The target is 3-deoxy-D-manno-octulosonic acid kinase from Halomonadaceae, or possibly one domain of it. The site is a loop-rich surface where arginines surround exposed hydrophobic side chains, and the binder is a 63-residue minibinder with three helices. All structures and binding outcomes here are computer predictions, and none has been measured.

Target sequence: MRILESQSANAHILYDATALCGPVTPELFTRAYWQDREAIVGEAPGRGASVFFDPGDHASETTEDGWVLRPYRRGGMVARVSQQRYVWCGSARTRAAREFRLTVALREKGLSVPQPIGACVWHTGLFYEGALITVRIPGAQTLADCIESSEDLPYTSLRAVGALIRKAHELGLDHVDLNARNLLLDRDGKPWIIDLDRCRIRNGHHWQARNMERLERSLTRFAPSRATGLMHEIRQGYLKPTP

Starting binder: SELERAVEIVLAILEEYGADLDDLDDATEEFFDAREASGQSTNPADVDYDDFPAFLRRYFAAR

Folding the sequences together gives this model.
Amino acid sequence: MRILESQSANAHILYDATALCGPVTPELFTRAYWQDREAIVGEAPGRGASVFFDPGDHASETTEDGWVLRPYRRGGMVARVSQQRYVWCGSARTRAAREFRLTVALREKGLSVPQPIGACVWHTGLFYEGALITVRIPGAQTLADCIESSEDLPYTSLRAVGALIRKAHELGLDHVDLNARNLLLDRDGKPWIIDLDRCRIRNGHHWQARNMERLERSLTRFAPSRATGLMHEIRQGYLKPTP
Amino acid sequence: SELERAVEIVLAILEEYGADLDDLDDATEEFFDAREASGQSTNPADVDYDDFPAFLRRYFAAR
């Protein structure tokens, strides 16, 4: 990865210059741009929904399922516009910029997180908007969806999820919202961690148990009769090194 | 400018309540949710520079 920055009057872009081709502009980080080009191939449900799209010639490598645009809800601006002493340090502290840089760092350390393409932050008055673009994981479903669609989710998949979380913890990743919707299984059964919003790298071990307890509560709410068995297999993978 | 004064007030509120940037983002989401629920414009350009700081004082005082 080769991370570059681009800045205009009201926008700041971070991107991987080896993955994103051509002129990099803020409009690439909008739904409207891809809709106008008839490139949208799907959407995740909900408010601020993720947009799945075909990047075409903007991508240096063809991918099977294209890219994902994740818009953020608006945040508050924390810096003086006219004085510059606060403002331009502030863009690096936005959720989009922090998640992009964290994702880059974790990928460089070999963690299975989506490949980061870029992030953009816009400023309007007292507020900012932002969006993140990543590579869409081919054929992926959330762990929650896998549990819902199959009574016989393989032990090996659950243990692989546990092993992935162990590796994330060894790298110091405190995933503040670890739950069944933020874990994916791809077409080949490989697990992935998504949604690194507000996550950070931490020293120590106390938070690790809290991450696992949150996942267990998620499984219990989602699948109360199966949660104990599912969590047992995940813990097996977490506690046992894989070859 | 009016924007500059509003930014200074927001920063002072954050300092007064010991709020961090994640707290500010949470408050901002609630601010726009409240505007939508009351039928007010959610366009950032339509927000009076006095409205957001006033909201923040109420938001953090209640926490």

In the starting model, binder L3, A6, Y49 and F52 gather around target L126, while T28, F32, P44 and F52 lie against target F127. The binder's second helix presents acidic residues to the target's arginines. Each candidate is built from and compared with the reference, the best design up to that point.

Problem: Does L24→S/D25→L/F32→Y improve predicted binding to the target?

Solution: No, it is a predicted regression, and the reference stays. All three changes lie in helix 2. D25 hydrogen-bonds to the target's G76 backbone and Y128, whereas leucine can only rest against target R95 and R198. S24 gives up packing on target G76 and just grazes M77, while Y32 keeps the phenylalanine's partners. The lost hydrogen bonds are a plausible cost, but no change is tested alone.

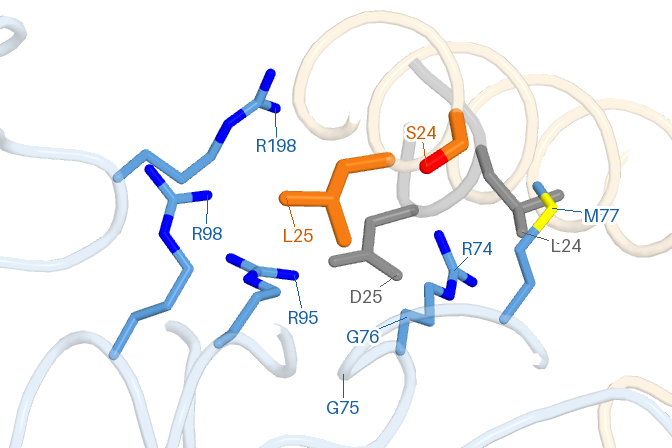
Binder D25→L and L24→S near target G76, M77 and R95, with old side chains gray, new ones orange and target residues blue. These views use one predicted model apiece and draw its polar contacts as dashes; the discussion ignores those that don't recur across predictions.

Problem: After L3→F/F32→L/F52→R, how well does this binder bind?

Solution: Far less well than before, by prediction, so the changes are dropped. In the reference, binder L3, F32 and F52 together cover target G125, L126 and F127. The candidate cannot be placed reliably, so its contacts are unknown. Removing two aromatic rings and bringing a charge to this hydrophobic patch may be too disruptive.

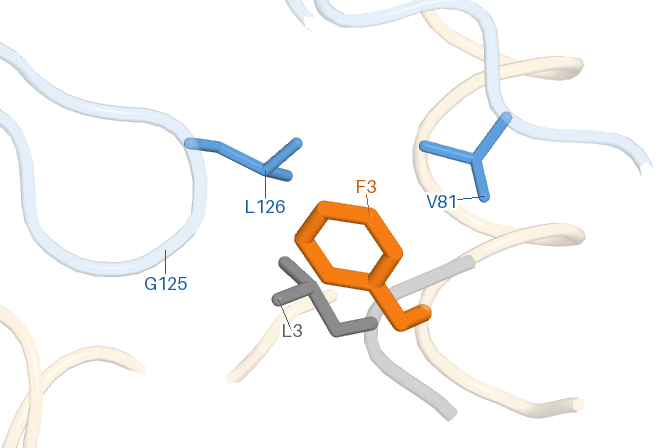
Binder L3→F with target V81, G125 and L126.

Problem: What does E29→M do to the strength of the complex?

Solution: Nothing notable is predicted, and the reference keeps E29. Methionine preserves this helix 2 position's packing against target R73 but cannot form the salt bridge to R95. That bridge appears dispensable in this pose.

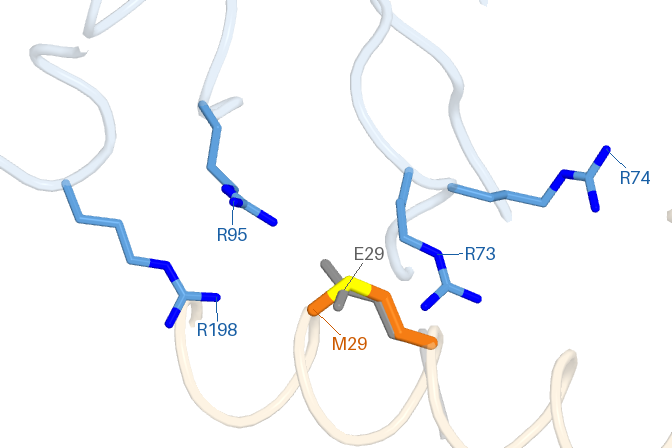
Binder E29→M with target R73, R74 and R95.

Problem: Does V7→R/L21→F strengthen or weaken the complex with the target?

Solution: It strengthens the modelled complex, and this candidate becomes the reference. In helix 1, V7 sits against target A79, whereas the longer arginine hydrogen-bonds to the backbone of target W88 and G125. In helix 2, F21 keeps the leucine's contact with target R93 and exchanges V78 for C89. The binder shifts, bringing its L24 onto target V87 and its D25 onto Y86. The gain may come from this new seating, and neither change can be credited separately.

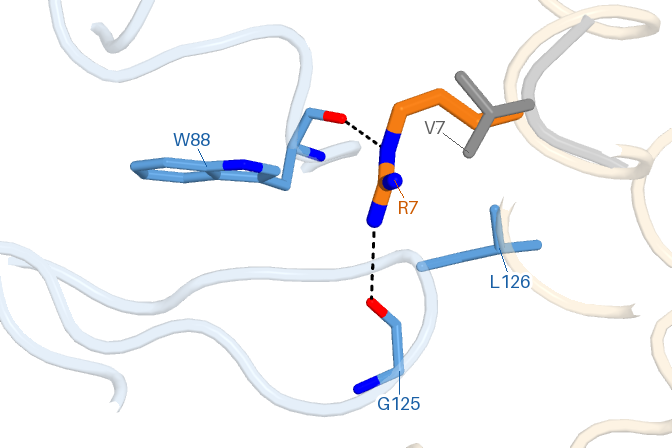
Binder V7→R with target W88, G125 and L126, the old binder overlaid on the new pose.

Problem: Should I expect A6→E/F21→G/T28→V to boost binding?

Solution: No, expect a steep decline, which leaves the reference in place. Glycine removes the ring that rests on target C89 and R93. The binder moves, and V28 meets target R74 and G75 where T28 meets Y86 and V87, though both touch F127. E6 still contacts target L126, now setting a charge against a hydrophobic residue. Any of the three could contribute.

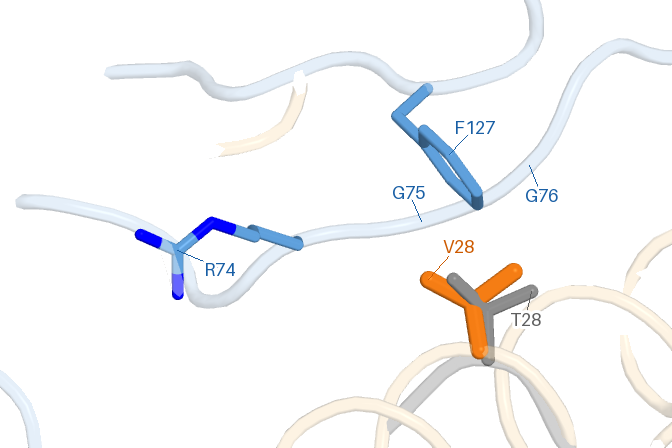
Binder T28→V with target R74, G75 and F127, the old binder overlaid on the new pose.

Problem: Can you tell me, please, whether binding gets worse or better with R7→H/F52→I?

Solution: Worse, the prediction says, so R7 and F52 stay. Histidine hydrogen-bonds to the backbone of target V78 instead of W88 and G125. In helix 3, I52 keeps target L126 and F127 but trades V87 for M77. The pose shifts and binder L24 also leaves V87, suggesting that the longer arginine, the aromatic ring or both help hold the binder there.

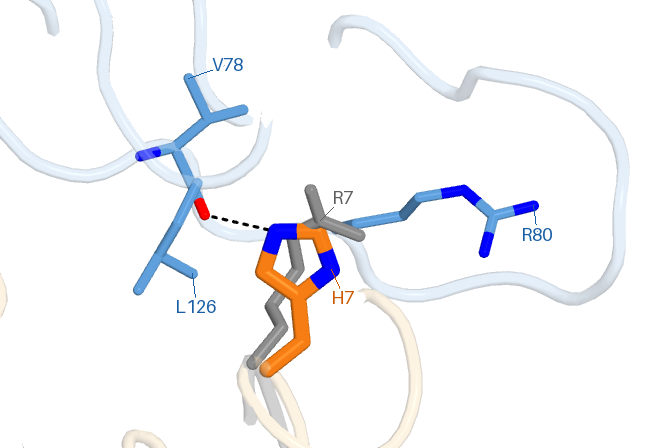
Binder R7→H with target V78, R80 and L126, the old binder overlaid on the new pose.

Problem: Does the D25→E/D33→Y variant represent an improvement in binding?

Solution: No, it is a large predicted regression and is set aside. E25 keeps the aspartate's contacts with target Y86 and R95, adding a salt bridge to R98 and a hydrogen bond to Y128. Y33 finds no lasting partner, and both D33's and binder E36's salt bridges to target R74 disappear. Those losses might matter, but this pair alone cannot show which change is responsible.

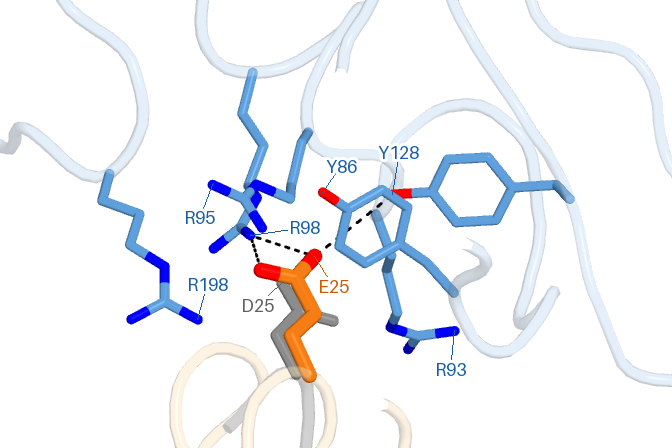
Binder D25→E with target Y86, R95, R98 and Y128.

Problem: After D33→Y alone, how well does this binder bind?

Solution: Probably better than before, according to the model, and Y33 joins the reference. The tyrosine packs against target R74 in place of the aspartate's salt bridge, and binder E36 switches from R74 to target R80. An aromatic ring can lie favorably along an arginine, which may explain the gain. This also implicates D25→E in the previous decline: despite its extra bonds, glutamate seems to fit poorly, at least alongside Y33.

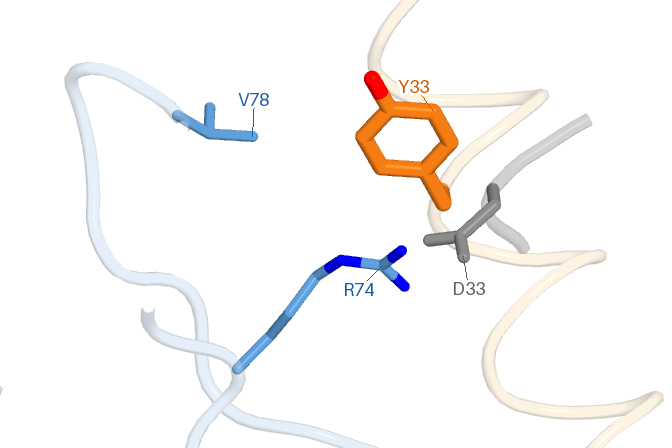
Binder D33→Y with target R74 and V78.

Problem: What does I13→L/P44→A/A62→R do to the strength of the complex?

Solution: It weakens the predicted complex, and the reference is unchanged. In the binder's loop, P44 touches target R85, T124 and F127, while the smaller alanine retains only F127. Positions 13 and 62, in helices 1 and 3, have no persistent target contact before or after. The lost packing is the visible difference, though effects on the binder's own fold are also possible.

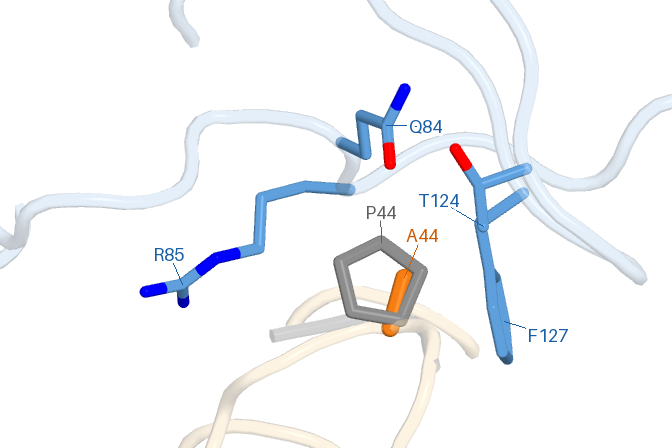
Binder P44→A with target R85, T124 and F127.

Problem: Does L3→H/V10→S/E29→L strengthen or weaken the complex?

Solution: It greatly weakens the modelled complex and is not kept. In helix 1, H3 stays on target G125 but loses L126, and S10 loses valine's faint contact with V87. In this pose E29 packs on target Q84, hydrogen-bonds to Y86 and forms a salt bridge with R95, all of which leucine exchanges for contact with R74. E29 may matter more now than in the starting pose, but the more polar helix 1 could also be responsible.

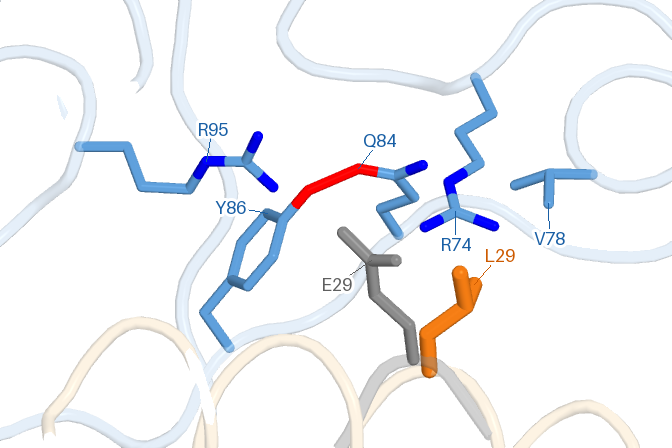
Binder E29→L with target R74, Q84, Y86 and R95.

Problem: Should I expect L14→M/P44→A to boost binding?

Solution: No, expect essentially no change, so the reference stands. Position 14 in helix 1 stays clear of the target, and A44 this time holds target T124 and F127, losing only R85. Alanine therefore looks tolerable, which points to I13→L or A62→R in the earlier decline, although neither residue contacts the target.

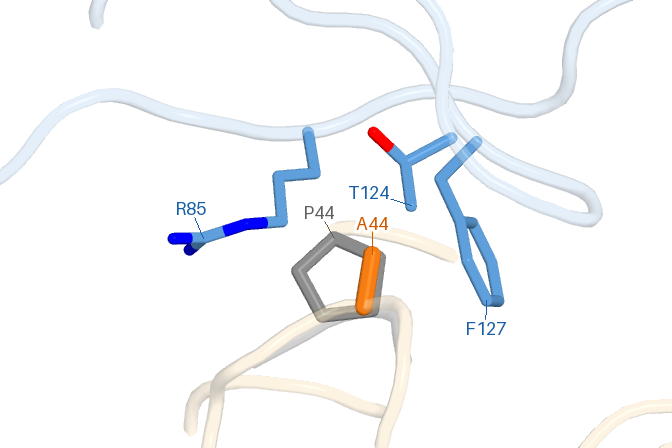
Binder P44→A beside target R85, T124 and F127.

Problem: Can you tell me whether binding gets worse or better with A6→R/L11→V/D25→N?

Solution: Most likely worse, by prediction, and none of the changes is retained. R6 only brushes target L126, against which alanine packs, and V11 loses leucine's marginal contact with C89. N25 stays on target Y86 but, lacking a charge, loses the salt bridge that D25 makes with R93 in this reference. Binder R7 also loses its hydrogen bond to target W88. Looser packing and the missing charge may both count.

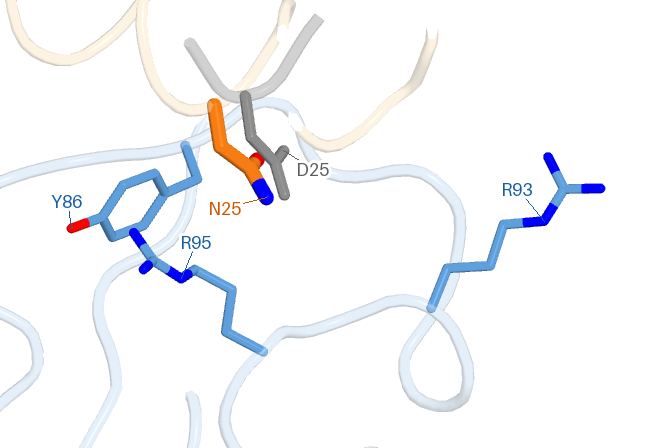
Binder D25→N with target Y86, R93 and R95.

Problem: Does L24→K/D26→Q/F52→L represent an improvement in binding?

Solution: No, a large regression is predicted, and the reference holds. Binder L24 and F52 both rest on target V87, F52 also covers F127, and D26 pairs with R198. The candidate yields no trustworthy placement. Less hydrophobic cover and a more positive helix 2 would plausibly suit this arginine-rich site poorly.

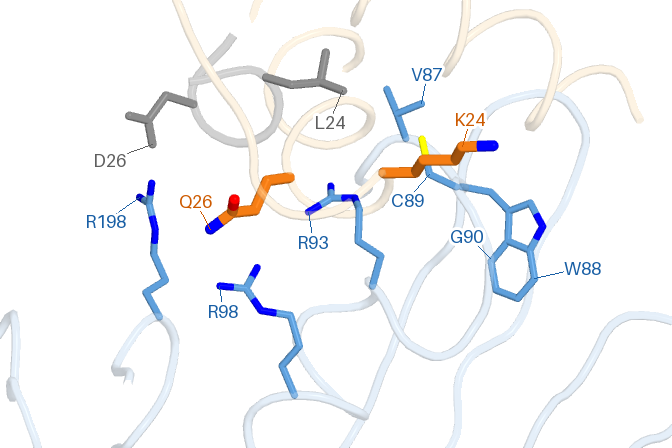
Binder D26→Q and L24→K near target V87, R93 and R198, the candidate overlaid on the reference pose.

Problem: After T42→V/P44→A/P53→F, how well does this binder bind?

Solution: Probably better than before in the model, and all three changes enter the reference. V42 keeps threonine's backbone hydrogen bond to target R85, and A44 again holds T124 and F127. In helix 3, F53 just reaches target L126, where proline makes no steady contact. Binder Y49 gains a hydrogen bond to the L126 backbone and E30 a salt bridge to target R74, while R7 loses its bond to W88. Replacing prolines may let the loop and helix settle differently, but the gain cannot be assigned to any one change.

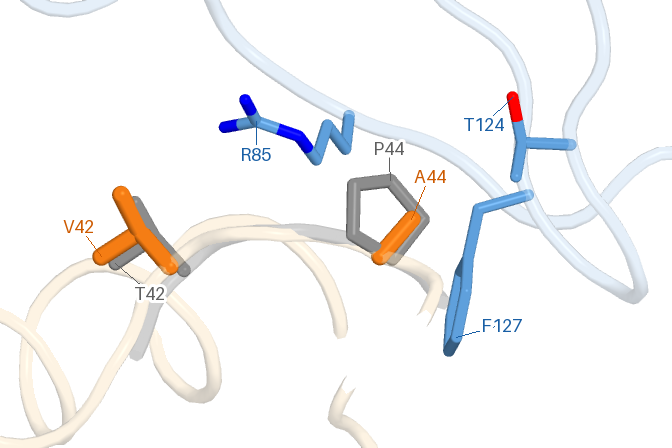
Binder P44→A and T42→V with target R85, T124 and F127.

Problem: What does D25→K/T28→E/F32→Y do to the strength of the complex?

Solution: It is predicted to weaken it severely, so the changes are discarded. In the reference, D25 pairs with target R95, T28 nestles against Y86 and F127, and F32 lies on R85 and F127. No dependable pose emerges for the candidate. Lysine would face a like charge and glutamate would crowd aromatic rings, either of which could disrupt the interface.

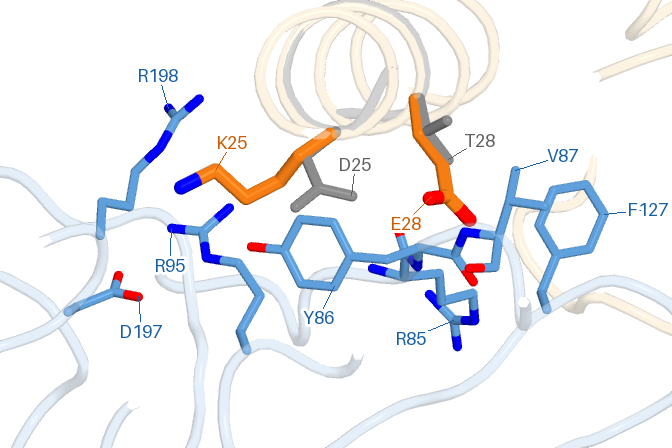
Binder T28→E and D25→K near target Y86, R95 and F127, the candidate overlaid on the reference pose.

Problem: Does T28→Q strengthen or weaken the complex with the target?

Solution: It sharply weakens the predicted complex, and T28 stays. Glutamine gains hydrogen bonds to the backbone of target R85 and V87 and still touches Y86, but it leaves F127. Farther along helix 2, E30 and Y33 lose target R74, and E36 loses S82. Threonine's particular shape and polarity seem to seat the helix in a way that new hydrogen bonds cannot replace.

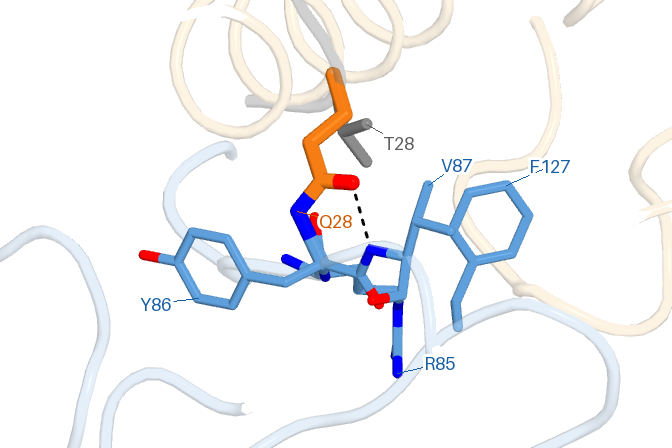
Binder T28→Q with target R85, Y86, V87 and F127.

Problem: Should I expect D26→E/E36→L to boost binding?

Solution: No, expect a decline, so the reference is kept. D26 forms a salt bridge with target R198, which E26 hardly contacts, and binder D22 loses its bonds to that arginine too. L36 packs on target V81 but forfeits glutamate's salt bridge to R80 and hydrogen bond to S82. Helix 2 loses polar anchors at both ends, a likely reason for the result.

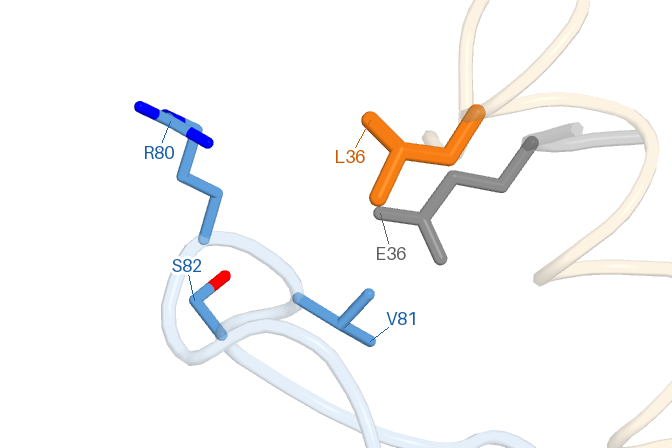
Binder E36→L with target R80, V81 and S82.

The best design overall carries V7→R/L21→F/D33→Y/T42→V/P44→A/P53→F. It is predicted to bind far better than the starting binder, and its interface is modelled with confidence.

Final binder: SELERAREIVLAILEEYGADFDDLDDATEEFFYAREASGQSVNAADVDYDDFFAFLRRYFAAR

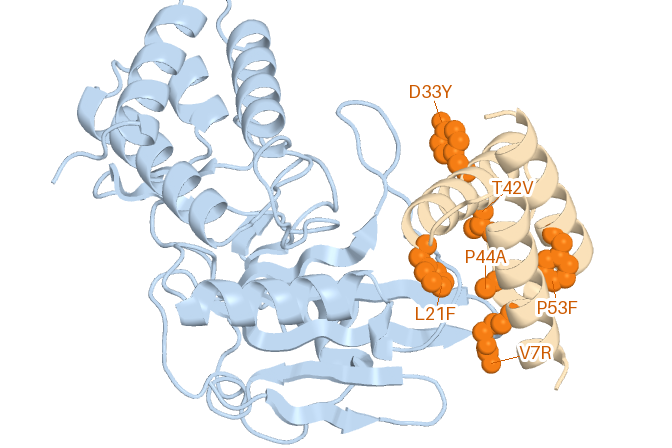
The final complex, with the target pale blue, the binder pale orange and side chains that differ from the start as orange spheres.

For this target, the predictions favor hydrophobic cover over V87, L126 and F127, supplied by binder A6, L24, F32, A44, V47, Y49 and F52. They favor threonine at binder position 28, against target Y86 and F127, and tyrosine at 33, against target R74. Binder R7 and F21 are favored as a pair, and both end up on target C89. V42, A44 and F53 are likewise supported only as a group.

Around this core, the predictions favor an acidic helix 2: binder D22 and D26 toward target R198, D25 and E29 toward R95, E30 toward R74, and E36 toward R80. Length seems to matter as well as charge, since glutamate at 25 fares poorly. The models discourage glutamine at 28 and, on evidence from combined changes, replacing D25, F32 or F52, putting charges on the hydrophobic patch, or stripping acids from helix 2. Extra hydrogen bonds alone do not ensure better predicted binding.